# Binder design against a Novosphingobium DUF4019 domain-containing protein

The target was a DUF4019 domain-containing protein from an unclassified Novosphingobium.

Target sequence: MTISLALLALTALSSTEQAPATTSLSSSPVVVPTAVSEQAAVRSAEAFLALIDRDDWAASWQATHKSFQLLNTVDWWAKASDGVRGRVGKPITRRLERVDFTPAPPNGYWTVTFKARYAEAGEVTETLQMASEDGGWKVTGITAV

Starting minibinder: NISDDEILYFNPPEIVLLFEDLSEEDKKDVKKRFKEIHKNFDDPKEYIKGLQELLKIVKEKLQ

Here is the predicted structure of the unmutated complex.
């Protein structure tokens, strides 16, 4: 499998909102953000958090990136998540605050940030890192402060 | 107002992304080190320090 094949063909090519649709072709090892990938990453982050909000630790773990799963067993994840739930309380509200792209090989990653409120913790800023896998975007990390 | 232990699941994306490029032997080593780091989850300072050290090790394995 060659890098050039994978990286290029697709962005079909990188043609996005350009009026004169002759932006070329070219393959680049540098990944650029697209609105489609941004929206997909945000929806995936929201779906992940919906599972978290229901305390469905096993399903939330299943929604993470494969390498996240290899580094974090489902049993550890469930125990850690349940402990955090006990400290922060039930979720009350959440809104998307910002989305940022980092152009790191192979496909970049999206950082999706929410402002949430929890019954015991109050306001919490939730930051999720999303990486590409199997044509989708999956959680690779989460910080809540 | 959340204090010192608000960090839920800090995993630098670099560790997750670089893990895929490791040899099978190095993947086993990294998984073992990660398990030790997880013992410190309730101590955010030590947890983050462990992850930063692990990231350095992973980068060295790929050089």
């Amino acid at each position: 499998m060659t890098i050039s094949l994978a990286l290029l063909a697709l962005t079909a090519l990188s043609s996005t909102e350009q009026a004169p649709a002759t932006t070329s072709l070219s393959s680049s090892p540098v990944v650029v953000p697209t609105a489609v990938s941004e929206q997909a990453a945000v929806r995936s982050a929201e779906a992940f958090l919906a599972l978290i909000d229901r305390d469905d630790w096993a399903a939330s773990w299943q929604a993470t990136h494969k390498s996240f799963q290899l580094l974090n067993t489902v049993d550890w994840w469930a125990k850690a998540s349940d402990g955090v739930r006990g400290r922060v309380g039930k979720p009350i509200t959440r809104r998307l605050e910002r989305v940022d792209f980092t152009p790191a090989p192979p496909n970049g990653y999206w950082t999706v940030t929410f402002k949430a409120r929890y019954a015991e913790a109050g306001e919490v800023t939730e930051t999720l890192q999303m990486a590409s896998e199997d044509g989708g975007w999956k959680v690779t990390g989460i910080t809540a402060v | 107002n959340i204090s010192d232990d608000e960090i839920l699941y800090f995993n630098p994306p670099e560790i997750v992304l670089l893990f895929e490029d490791l040899s099978e032997e190095d993947k086993k080593d990294v998984k073992k080190r990660f398990k030790e780091i997880h013992k410190n989850f309730d101590d955010p300072k030590e947890y983050i320090k462990g992850l930063q050290e692990l990231l350095k090790i992973v980068k060295e394995k790929l050089q």

All structures and outcomes here were predicted by computation, and none was measured.

## Design 1: E20K

The E20K replacement was predicted to be roughly neutral for binding. Glu20, in the binder's first helix, had hydrogen-bonded to target His65 and Ser67, whereas lysine only grazed Ser67. The binder shifted and its Asn11 gained a backbone hydrogen bond to target Ile142, perhaps in compensation. The starting sequence remained the working design.

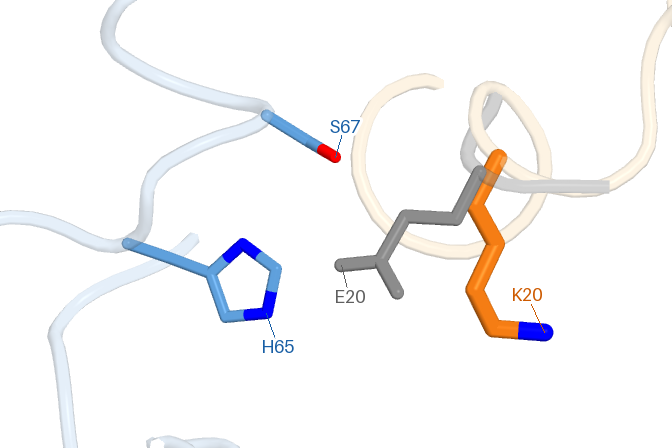
E20K beside target His65 and Ser67, with the old side chain gray, the new one orange and target residues blue. The close-ups each come from a single predicted structure, whose polar contacts are dashed; the text goes by what most predictions agree on, which may be fewer bonds.

## Design 2: F41Y

Bearing F41Y, the binder was predicted to bind less strongly. Its loop residue Phe41 had rested against target Trp76, Ala80 and Val84. Tyrosine lost Val84, and binder Glu20 let go of target His65. The added hydroxyl may have suited this nonpolar patch poorly, and phenylalanine stayed.

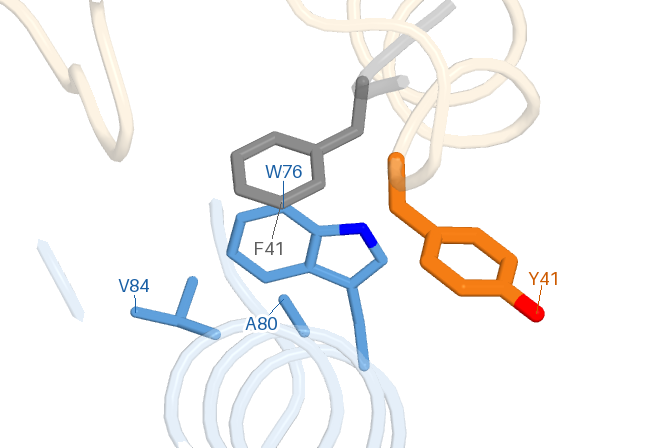
F41Y with target Trp76, Ala80 and Val84.

## Design 3: V16H

After V16H, the predicted affinity was higher. Valine, in the binder's first helix, had packed against target Ser67 and Thr140. Histidine kept Ser67, reached Phe68 and Leu71, and hydrogen-bonded to Asn72 and the Thr140 backbone. A ring able both to pack and to hydrogen-bond apparently suited this mixed surface.

Elsewhere, binder Asn11 paired with the backbone of target Ile142 and binder Leu17 met target Thr140, although binder Glu20 lost its hydrogen bonds. This became the working design.

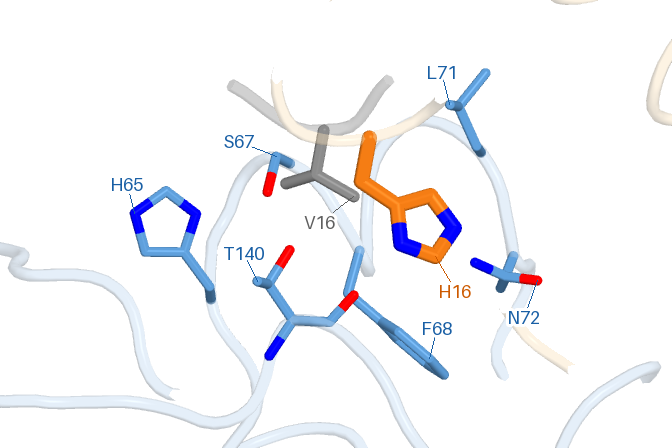
V16H among target His65, Ser67, Phe68, Leu71, Asn72 and Thr140.

## Design 4: H16N

With H16N, predicted binding fell below that of the working design. Asparagine preserved the contacts with target Ser67 and the Thr140 backbone but gave up Phe68, Leu71 and Asn72. Polarity without the ring's reach seemed insufficient, and histidine was retained.

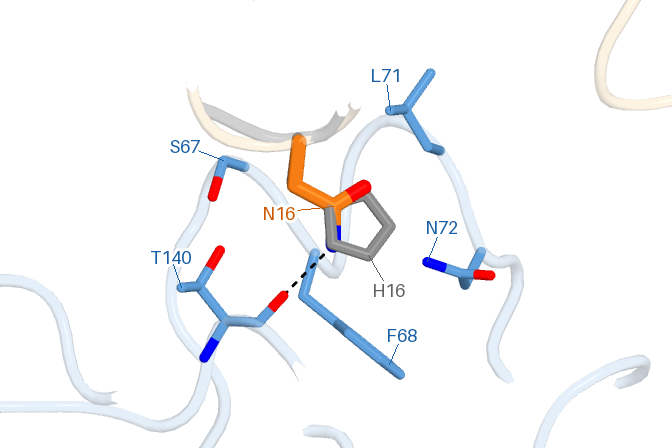
H16N near target Ser67, Phe68, Leu71, Asn72 and Thr140, with the old binder laid onto the new pose.

## Design 5: I2W

The I2W replacement hurt predicted binding. Ile2, in the binder's N-terminal loop, had only brushed target Val145, and the bulkier tryptophan found no lasting partner. So small a change in contacts did not readily explain the decline. Isoleucine stayed.

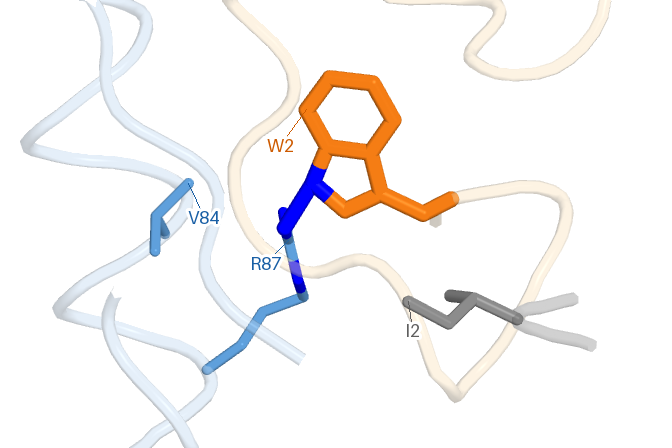
I2W near target Val84 and Arg87, with the old binder laid onto the new pose.

## Design 6: L17F and V30P

Bearing L17F and V30P, the binder was predicted to bind far less strongly and could not be placed reliably on the target. Leu17, in its first helix, had packed against target Tyr109 and Thr140, while Val30, in its second, lay at the edge of target Leu71. Phenylalanine might have crowded the interface, or proline disrupted the helix, but their effects could not be separated. Neither was kept.

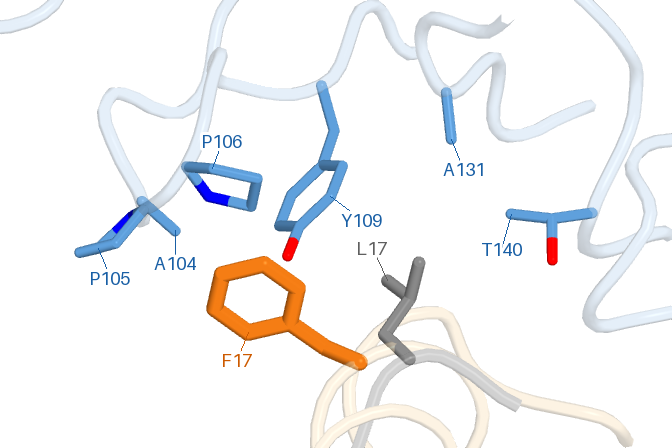
L17F laid onto the earlier pose, near target Ala104, Pro105, Pro106, Tyr109, Ala131 and Thr140.

## Design 7: E6A and E20N

After E6A and E20N, the computed affinity was lower. Binder Glu6, in a loop, had skimmed target Ala144 and Val145, and alanine retained only a light touch on Ala144. Asn20 lost the glutamate's marginal contacts with target Ser67 and Leu70, and binder Leu17 left target Thr140. Either shortened side chain could have been responsible, and both were dropped.

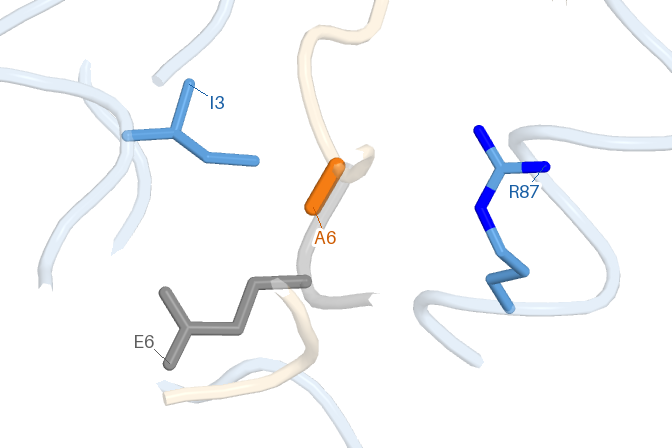
E6A with target Ile3 and Arg87.

## Design 8: N11L

With N11L, predicted binding dropped sharply, and no dependable bound arrangement emerged. Asn11, on the binder's strand, had packed against target Phe68, hydrogen-bonded to Asn72 and paired with the Ile142 backbone. Leucine's branched, nonpolar side chain may have fitted badly beside these polar groups. Asparagine stayed.

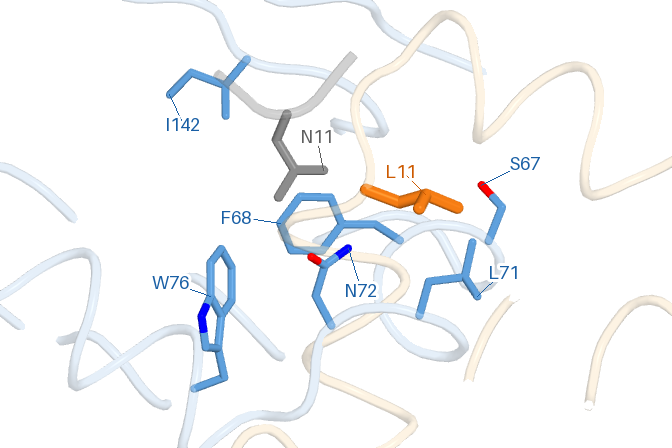
N11L laid onto the earlier pose, among target Ser67, Phe68, Leu71, Asn72, Trp76 and Ile142.

## Design 9: E46K

The E46K replacement helped predicted binding greatly. Neither glutamate nor lysine at this position in the binder's third helix made sustained contact with the target. Along the binder's strand, however, Leu8, Tyr9 and Asn11 gained packing against target Arg87, Thr143 and Ile142, respectively, while binder Phe41 lost target Val84. Reversing a charge on this acidic binder may have acted indirectly, though the contacts did not show how. This became the working design.

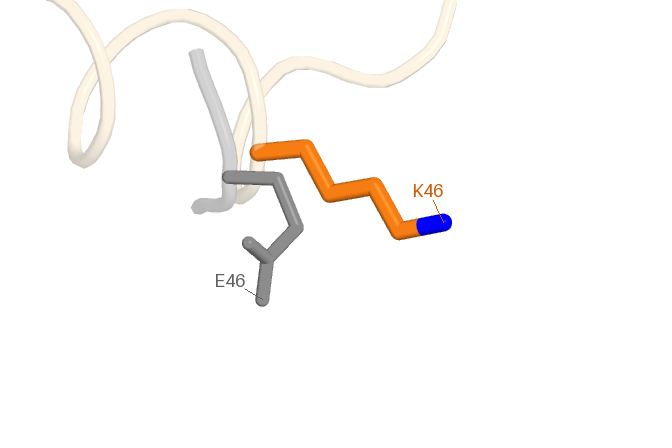
E46K, with no target residue close enough to be drawn.

## Design 10: N11S and H38N

Bearing N11S and H38N, the binder was predicted to bind much less strongly. Ser11 kept target Phe68 and the backbone pairing with Ile142, but no longer packed against Ile142. His38, in the binder's second helix, had packed on target Asn72 and Trp76 and hydrogen-bonded to Asn72. Asparagine stayed against Trp76, adding a backbone hydrogen bond, but lost Asn72. Binder Leu8, Tyr9 and Leu17 also shed contacts. This design alone could not apportion the loss, and it was set aside.

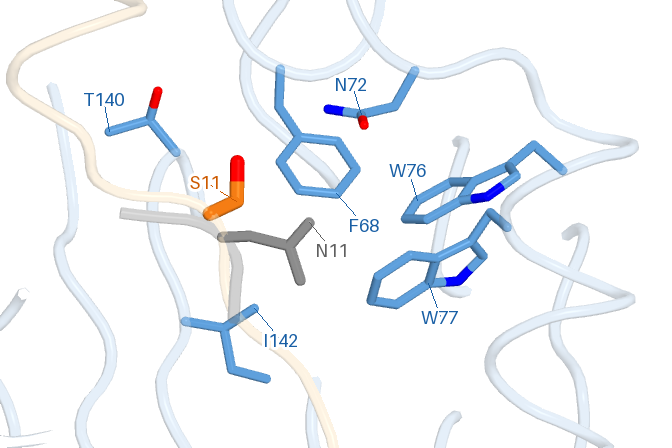
N11S among target Phe68, Asn72, Trp76, Trp77, Thr140 and Ile142.

## Design 11: H16V

After H16V, the predicted affinity was much lower. The restored valine packed against target Ser67, Phe68 and Thr140, but missed Leu71 and could not reproduce histidine's hydrogen bonds. Binder Glu20 regained its bond to target Ser67, while packing loosened at binder Leu8, Asn11 and Phe34. Together with H16N, this suggested that the site favored size and polarity combined. His16 stayed.

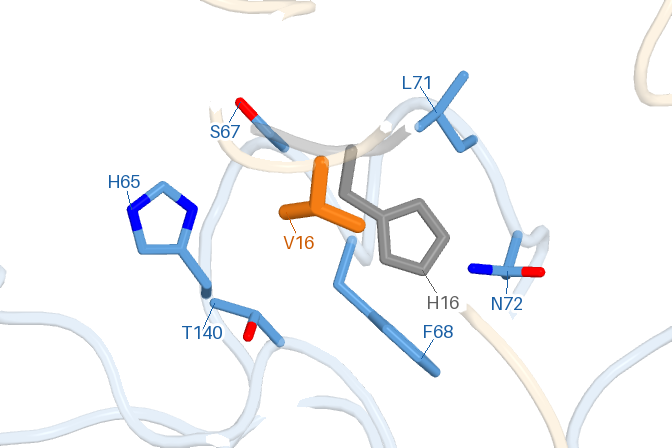
H16V among target His65, Ser67, Phe68, Leu71, Asn72 and Thr140.

## Design 12: H38N

With H38N alone, predicted binding fell far below that of the working design. Asparagine this time hydrogen-bonded to target Asn72, as well as contacting Trp76 and forming the backbone bond there. It no longer packed against Asn72, however, and binder Leu8 lost target Arg87. The ring's packing surface probably mattered beyond its hydrogen bonding, and His38 was retained.

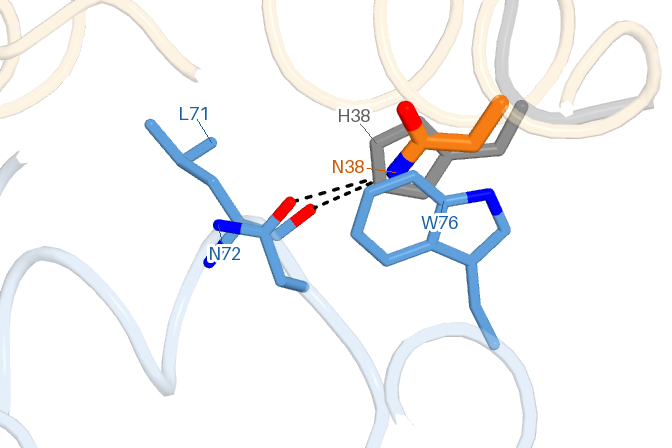
H38N beside target Leu71, Asn72 and Trp76.

## Design 13: H38N and Q52E

Together, H38N and Q52E hurt predicted binding badly. Asn38 behaved as in the preceding design, and binder Leu8 again lost target Arg87. Position 52, in the binder's third helix, stayed clear of the target with either side chain, so the added negative charge brought no evident rescue. Neither replacement was kept.

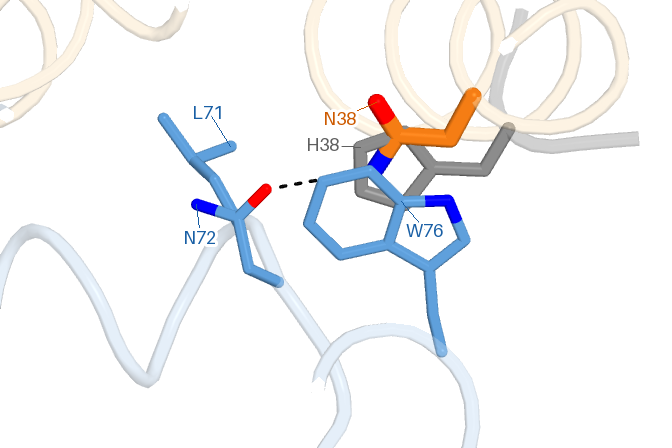
H38N, from the paired design, beside target Leu71, Asn72 and Trp76.

## Design 14: F10Y and F19Y

Bearing F10Y and F19Y, the binder was predicted to bind more strongly. On its strand, Tyr10 kept phenylalanine's light contacts with target Ile142 and Thr143 and also brushed target Thr2. In its first helix, Tyr19 extended the packing from target Leu71 to Leu70, and binder Lys31 settled against Leu71 too. Fuller coverage of these leucines may have helped, but neither replacement was tested alone. Both entered the working design.

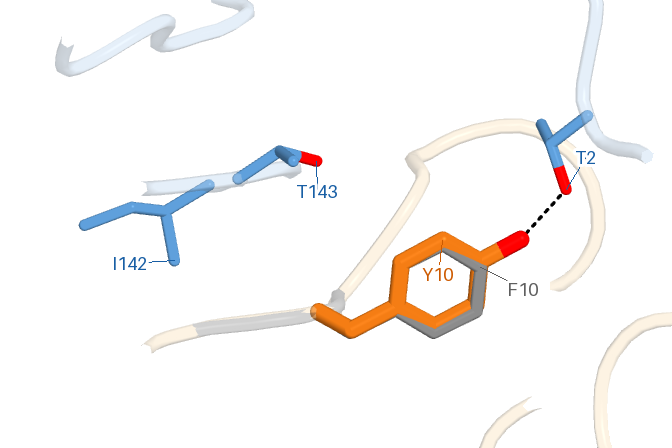
F10Y with target Thr2, Ile142 and Thr143.

## Design 15: E14D

After E14D, the predicted affinity was about the same. Neither acid at this position in the binder's first helix engaged the target consistently, so shortening the side chain while keeping its charge plausibly mattered little. The working design kept glutamate.

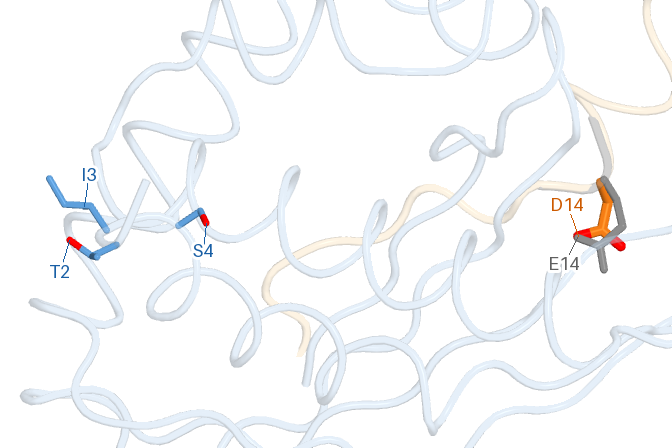
E14D with target Thr2, Ile3 and Ser4.

## Design 16: Y10A

With Y10A, predicted binding fell steeply. Alanine still grazed target Ile142 and Thr143 but lost Thr2. Binder Asn11 regained a hydrogen bond to target Asn72, yet binder Asp5 and Ile7 lost their backbone bonds to target Arg87, and binder Ile2 left target Val145. The ring may have supported the strand and its preceding loop despite making little direct contact. Tyr10 stayed.

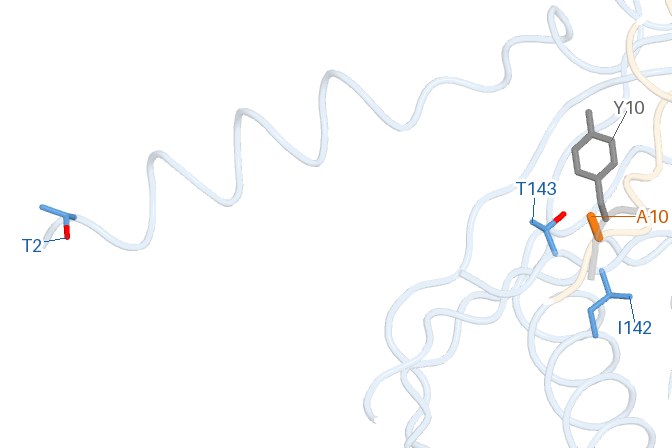
Y10A with target Thr2, Ile142 and Thr143.

## What the predictions favor

Design 14 was the best overall. Carrying F10Y, V16H, F19Y and E46K, it had a confidently modelled interface and was predicted to bind far better than the start.

Final sequence: NISDDEILYYNPPEIHLLYEDLSEEDKKDVKKRFKEIHKNFDDPKKYIKGLQELLKIVKEKLQ

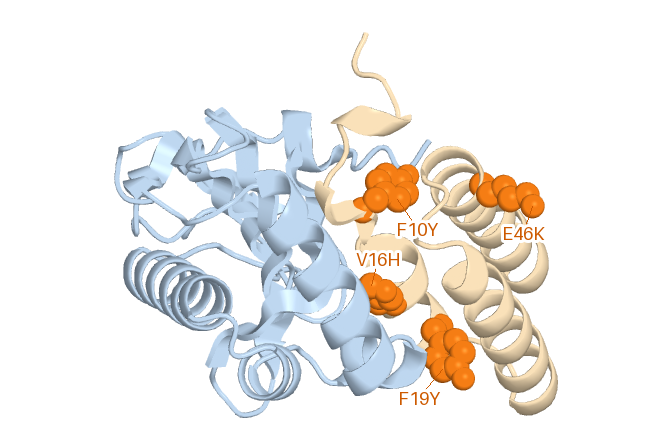
The final complex, with the target pale blue, the binder pale orange and side chains that differ from the start as orange spheres.

The predictions favored a binder strand paired with the target backbone at Ile142 and Ala144. On that strand, hydrophobic Leu8 packed near target Val84 and Val88, Tyr9 covered target Trp77 and hydrogen-bonded to Ser81, and compact, polar Asn11 lay against target Phe68. An aromatic ring was preferred at binder position 10.

On the binder's helices, histidines at 16 and 38 combined packing with hydrogen bonds to target Asn72. Aromatic Tyr19 and Phe34 covered target Leu71, and Leu17 met target Tyr109. Phenylalanine was preferred at binder loop position 41, against target Trp76, and lysine at 46, away from the interface.

The predictions argued against shrinking either histidine or placing tryptophan at 2, alanine at 10, leucine at 11 or tyrosine at 41. L17F with V30P, and E6A with E20N, were disfavored as pairs, with the individual effects unresolved.